# Tuning a minibinder against a Methanococcus TPR repeat

The starting design is a 77-residue minibinder that lays two helices against a TPR repeat protein from Methanococcus.

Starting design: SQEEEYKAMLIAHMIVAALQLEFLKEDEEEEAELAEKGGEMSEEDREIMFLLEANYEINSANIPQLEKMLEEMAAAQ

Target: MRDILKKELILLGILISISFAGCVDQNPEEYYSKGILQYDDGNYTESIDLFEKAIQLNPEESKYWLMKGKALYNLERYEEAVDCYNYVINVIEDEYNKDVWAAKADALRHIEGKEVEAEIAEARAK

The two are predicted to dock like this:
Amino acid sequence: MRDILKKELILLGILISISFAGCVDQNPEEYYSKGILQYDDGNYTESIDLFEKAIQLNPEESKYWLMKGKALYNLERYEEAVDCYNYVINVIEDEYNKDVWAAKADALRHIEGKEVEAEIAEARAK
Amino acid sequence: SQEEEYKAMLIAHMIVAALQLEFLKEDEEEEAELAEKGGEMSEEDREIMFLLEANYEINSANIPQLEKMLEEMAAAQ
Repeated sequence: MRDILKKELILLGILISISFAGCVDQNPEEYYSKGILQYDDGNYTESIDLFEKAIQLNPEESKYWLMKGKALYNLERYEEAVDCYNYVINVIEDEYNKDVWAAKADALRHIEGKEVEAEIAEARAK
Repeated sequence: SQEEEYKAMLIAHMIVAALQLEFLKEDEEEEAELAEKGGEMSEEDREIMFLLEANYEINSANIPQLEKMLEEMAAAQ
């Protein structure tokens, strides 16, 4: 019962954030593009801030979460990276996104005790 | 009216964020209780907690922006 309520609250939170994003004169793709530039320059903390702004404006775009996760990975924050990838797989339900599965596998290999899960994720990337 | 729509959005965000925070507080208490007993939250429960926290951060960040938009609309009158 409470898990159902939590999941419904998550969906409602997404819906109201999308409704608000439609009212603001801000383009999430501009934040994403700037985040990519920072990521390519090796400025991973700055890139995360920019990807989070893109996510705030459109939380259902898989590439924003993927790139945030990759920036976290480069900062050696591997569990947080996996959490971003799981958002794509489990909440956005982009289950056939091979790039996300590959990124998840790479991060899991750095987490002690997650070797089997990493192999499963690598198989899903294929 | 647009002002009434923004007020409704603000109220909705405040209610949703408050509920998200209540669930997060309960989850943090459960996590701490489990840790005292040497246990951990399940992976599924931890994922749900992460999703709630991410949504809370997004929804709560929208509140001051909505307040600013309403203040600007009031000042324009």

Binder helix 1 follows the target's N-terminal helix, from the charged R2 and K6 along the hydrophobic L9, L12 and I16 to C23. Binder helix 2 runs beside the same helix, gathers several side chains around target F20, and also reaches target Q56, D83, N86 and Y87.

Every structure and effect described here comes from a computational prediction of the interface, not from measurement. Each round makes one substitution in the incumbent, the best design so far, and the change carries forward only if it comes out ahead.

## The middle of helix 2 and the start of helix 1

Q: What does I58Y, in binder helix 2, do to the starting design?

A: The modelled interaction is about as strong as before. Isoleucine rests against target Q56, while tyrosine also reaches S17 and P59 and hydrogen-bonds to Y87. Elsewhere, binder M69 loses touch with target F20, which may offset the new contacts.

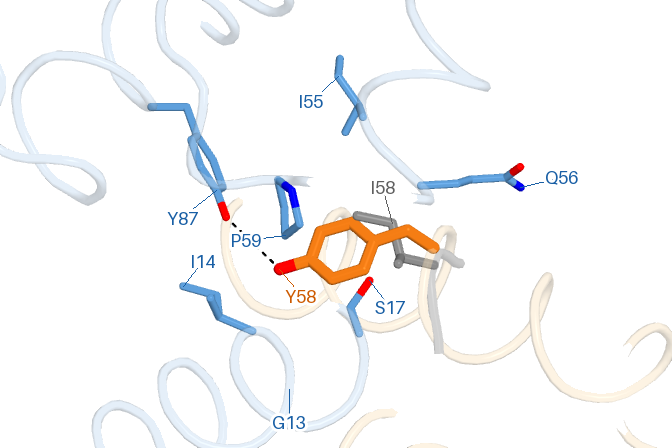
I58Y, with the old side chain in gray, the new one in orange, and target residues including S17, Q56, P59 and Y87 in blue. In every panel, a dashed line is a polar contact in that particular model; the text counts only contacts that most of the models share.

Q: How does Y6I, near the start of helix 1, fare?

A: It draws level in the prediction. Either side chain lies against target C23, so that contact seems not to need a ring. Binder M9 takes up a contact with target F20 as M69 gives one up.

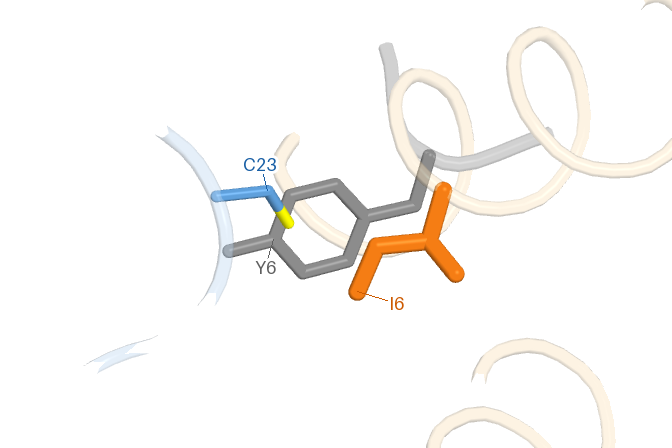
Y6I beside target C23.

Q: What follows from F50D in helix 2?

A: Predicted binding hardly moves. Phenylalanine leans on target D83, whereas aspartate finds no steady partner. Binder L51 and N62 also lose contacts, while N59 gains a hydrogen bond to target S17. The ring appears dispensable in this design.

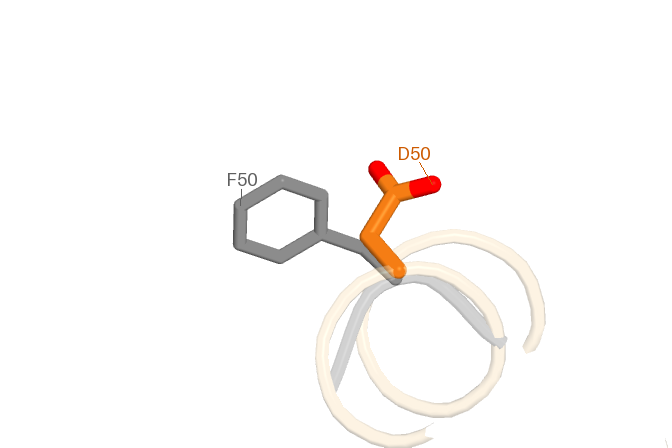
F50D, with the old binder laid onto the new pose and no target residue close enough to draw.

Q: Does Y6R change the prediction?

A: Not appreciably. Arginine only grazes target C23, where tyrosine sits snugly. With aromatic, branched and charged side chains performing alike, position 6 probably contributes little.

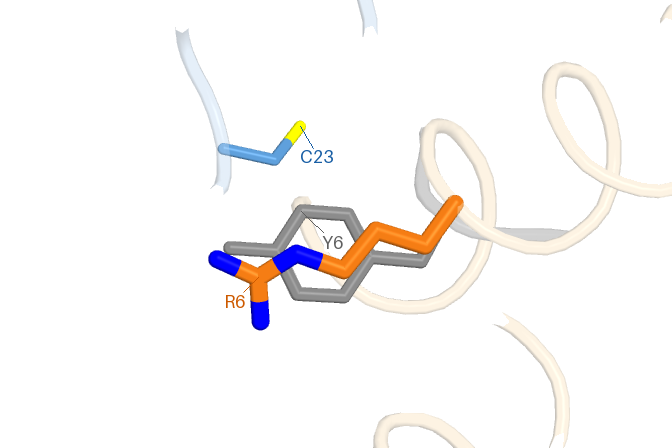
Y6R with target C23.

Q: How does F50Y compare with the incumbent?

A: The two tie in the prediction. Tyrosine meets target D83 as phenylalanine does, and its added hydroxyl makes no new hydrogen bond to the target.

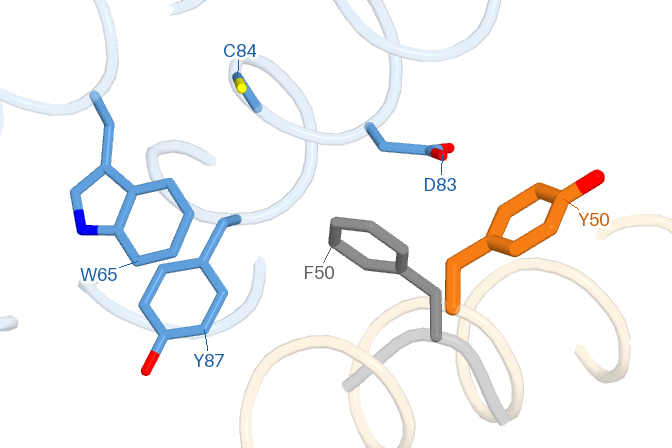
F50Y among target W65, D83, C84 and Y87.

## The two ends of the target's N-terminal helix

Q: What is the effect of D45S, early in helix 2?

A: Modelled binding stays about the same. Aspartate sits near target D3, another negative charge, and serine removes that pairing while making little contact itself. Any repulsion here seems minor. The starting design is still the incumbent.

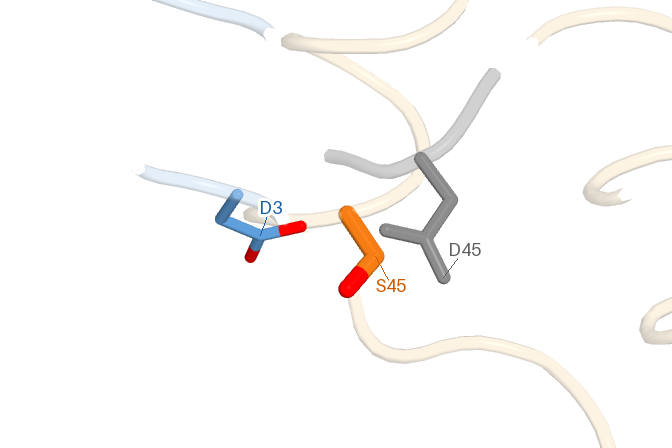
D45S near target D3.

Q: What happens with Q65M, toward the other end of helix 2?

A: The modelled interaction gets stronger, and Q65M is carried forward. Both glutamine and methionine touch target F20, so the difference probably lies in the quality of the contact. A flexible, nonpolar thioether generally suits an aromatic ring better than a polar amide, which is costly to take out of water.

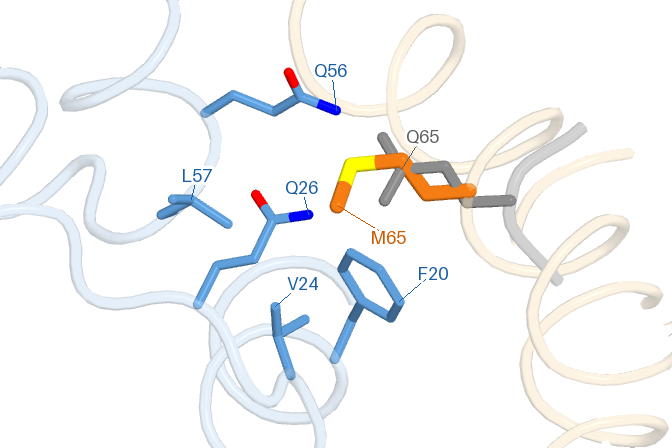
Q65M with target F20, V24, Q26, Q56 and L57.

Q: One helical turn further on, how does M69N fare?

A: It comes out behind in the prediction and is dropped. Methionine lies against target F20, but with asparagine the complex cannot be placed reliably, so the new contacts are unknown. A short polar side chain plausibly leaves this hydrophobic patch poorly covered.

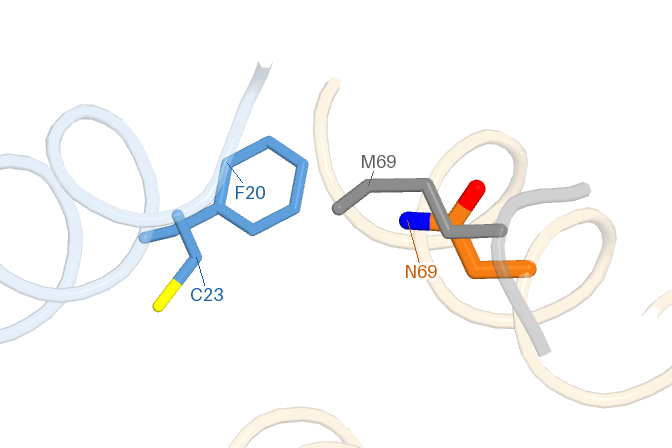
M69N with target F20 and C23.

Q: What does E26Y do, late in helix 1?

A: It leaves predicted binding much as it is, so glutamate stays. A salt bridge to target R2 gives way to tyrosine packing against the same arginine. Aromatic rings often pair well with arginine, and the two arrangements may be of similar worth.

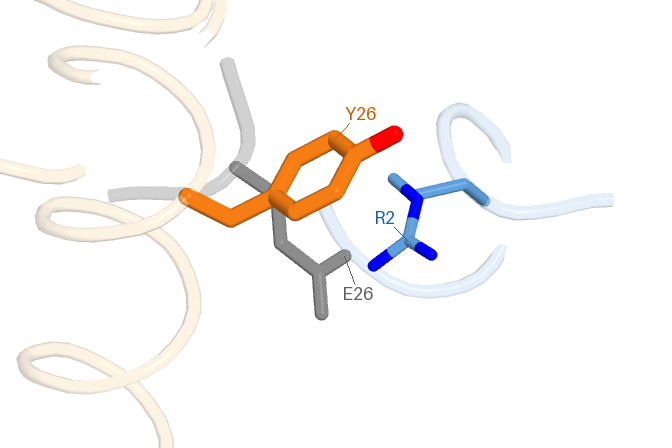
E26Y next to target R2.

## The centre, around target I10 and Y87

Q: What comes of L51G in helix 2?

A: It is predicted to boost binding and joins the incumbent. Leucine presses on target I10, Y87 and V91, while glycine only brushes I10 and V91. Binder E47 and I48 gain contacts with target N90 and D3 respectively, although salt bridges to target K114 and D83 disappear. The contacts alone do not explain the gain, and glycine usually destabilizes a helix. One possibility is that removing bulk lets helix 2 settle more comfortably.

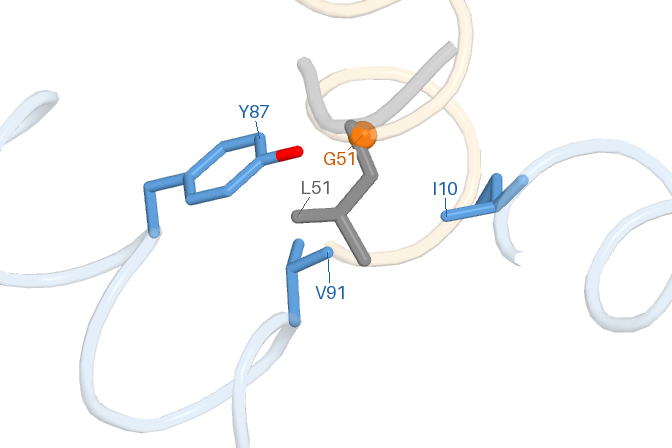
L51G opposite target I10, Y87 and V91.

Q: How does Q20F, in helix 1, affect the design?

A: The modelled interaction becomes far stronger, and the substitution is kept. Glutamine touches only target L9, whereas phenylalanine spans L9, I10 and G13. Having no side chain, target G13 likely leaves a shallow hollow beside its hydrophobic neighbours that a flat ring can fill. Binder E47 also gains a hydrogen bond to target N86.

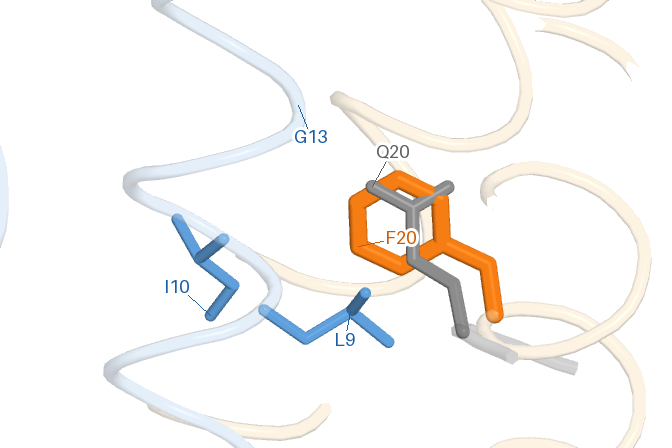
Q20F against target L9, I10 and G13.

Q: With binder F20 in place, what does G51L do?

A: It falls far behind in the prediction, so glycine remains. Leucine recovers its contacts with target I10, Y87 and V91, but binder E47 loses its hold on target N86 and binder F50 leaves target W65. Both directions of this swap favor glycine, suggesting that leucine makes its own contacts at the expense of the surrounding fit.

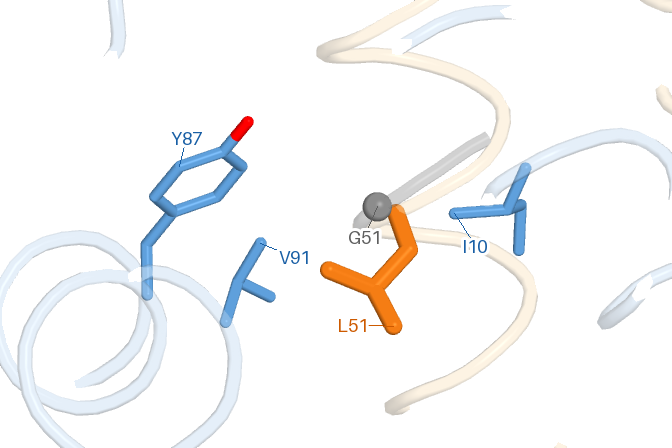
G51L opposite target I10, Y87 and V91.

## The flanks, from target Q56 and C23 to K6

Q: What is the result of I58L, which exchanges one isomer for another?

A: Predicted binding drops sharply, and isoleucine is retained. Leucine keeps the contacts with target I55 and Q56 and adds P59, so the contacts offer no explanation. Size alone is an unlikely cause, since the larger tyrosine is tolerated in the starting design. Side-chain shape, or the substitutions adopted since then, may matter.

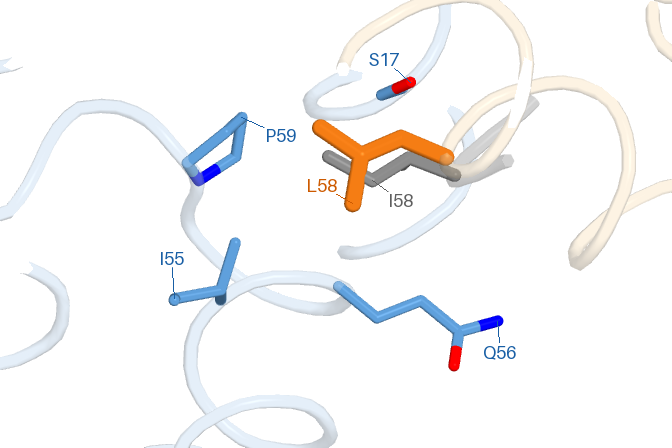
I58L with target S17, I55, Q56 and P59.

Q: How does the round with M9V, in helix 1, turn out?

A: The modelled interaction gets weaker. Methionine bridges target F20 and C23, while valine reaches only C23. Binder M69 also shifts from target F20 to V24, which binder M65 no longer touches. Valine seems too short to maintain the packing around the target's ring.

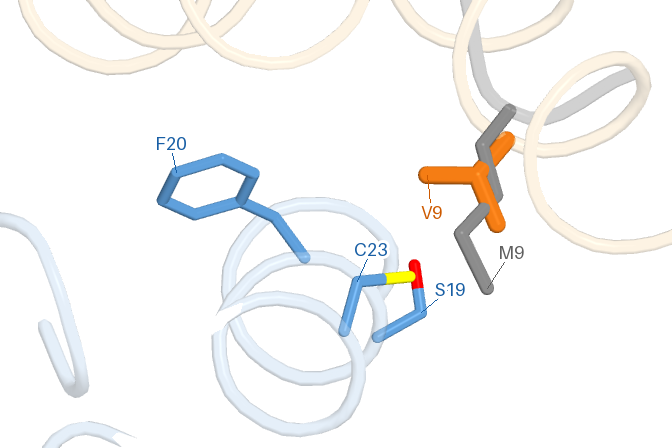
M9V near target S19, F20 and C23.

Q: What about D45E in helix 2?

A: The prediction is essentially unchanged. Glutamate keeps the negative charge but makes only glancing contact with target D3, in place of aspartate's close approach. As with serine, easing that pairing brings no clear benefit, and aspartate stays.

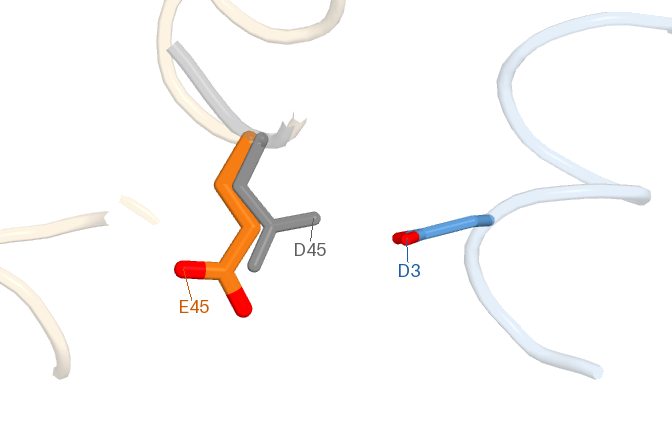
D45E near target D3.

Q: What does F23Q do in helix 1?

A: It is predicted to diminish binding. Phenylalanine covers target R2, K6 and L9, but glutamine keeps only K6, and binder E44 loses its salt bridge to target K7. Arginine and lysine have long nonpolar stems, which together with leucine probably make a good seat for a ring.

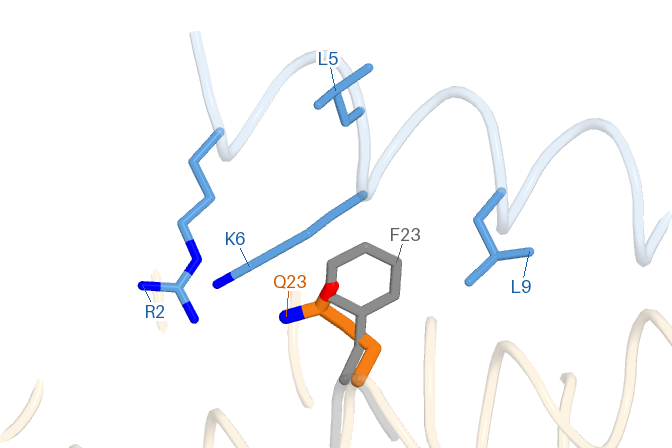
F23Q among target R2, L5, K6 and L9.

## Along the target helix, from V24 to L9

Q: How does M65V, in helix 2, compare with the incumbent?

A: Valine comes out behind in the prediction. In the incumbent, methionine reaches both target F20 and V24. Valine touches only the former, and binder M69 loses its contact with that ring. Taken with the glutamine comparison, this suggests that position 65 needs both length and nonpolar character.

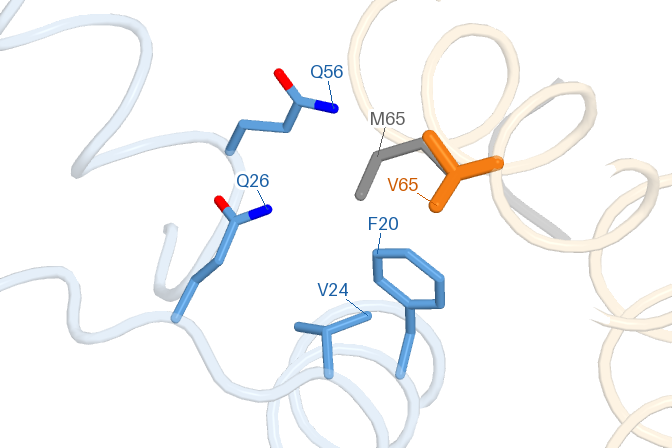
M65V with target F20, V24, Q26 and Q56.

Q: What is the effect of M9F?

A: Modelled binding weakens. Phenylalanine keeps target F20 but trades C23 for S19, and binder N59 loses its hydrogen bond to the backbone of target G13. Since both a smaller and a bulkier hydrophobic residue trail methionine, its flexible reach may be what suits this site.

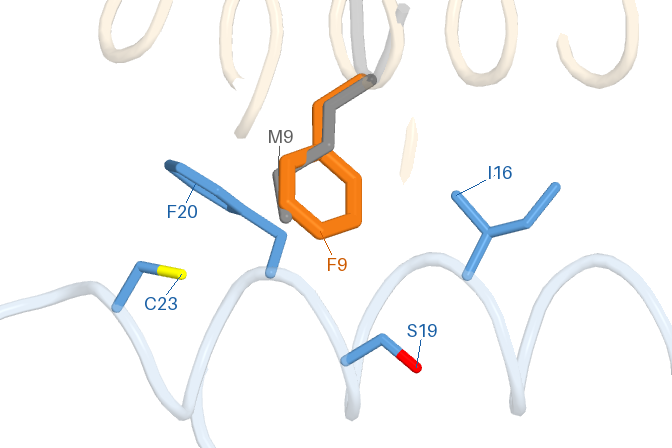
M9F among target I16, S19, F20 and C23.

Q: What happens with F20W in binder helix 1?

A: The modelled interaction gets much weaker. Tryptophan still touches target L9 and G13 and adds a hydrogen bond to the L9 backbone, but it gives up I10. Further along, binder H13 and M69 lose target F20, and binder M65 loses target V24. New hydrogen bonds from binder N55 and N59 do not compensate. The larger ring may overfill the hollow and disturb packing along the helix.

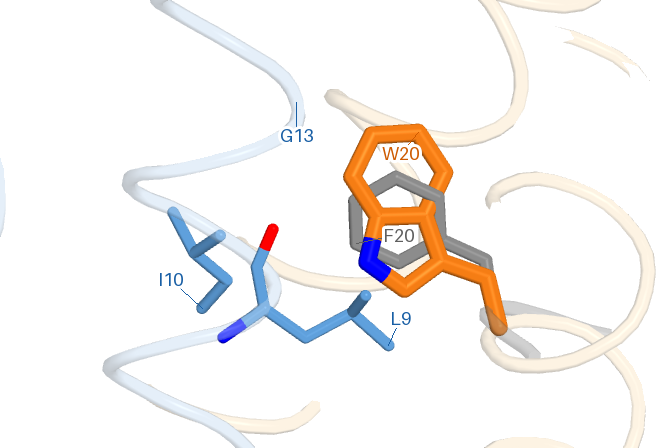
Binder F20W against target L9, I10 and G13.

## The whole interface

The best design carries Q20F, L51G and Q65M. It comes out far ahead of the start in the prediction, and its interface is modelled with confidence.

Final design: SQEEEYKAMLIAHMIVAALFLEFLKEDEEEEAELAEKGGEMSEEDREIMFGLEANYEINSANIPMLEKMLEEMAAAQ

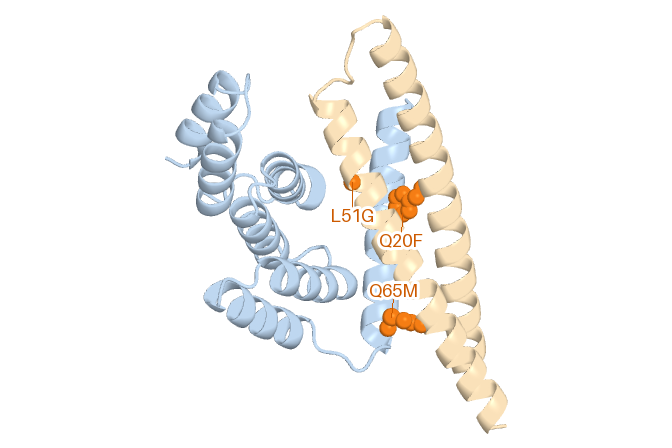
The final complex, with the target in pale blue, the binder in pale orange, and side chains that differ from the start as orange spheres.

The predictions favor a binder that covers the target's N-terminal helix with well-fitted nonpolar side chains. Phenylalanine suits binder position 20, over target L9, I10 and G13, and position 23, against target R2, K6 and L9. Around target F20, C23 and V24, long, flexible methionines are preferred at binder positions 9, 65 and 69. Where helix 2 meets the rest of the target, the predictions favor glycine over leucine at position 51, and keeping isoleucine at 58.

Binder positions 6, 26, 45 and 50 tolerate the substitutions tried, with no predicted gain. The changes to avoid, by these predictions, are shortening the methionines, placing polar amides at 20, 23, 65 or 69, using phenylalanine at 9 or tryptophan at 20, and putting leucine at 51 or 58.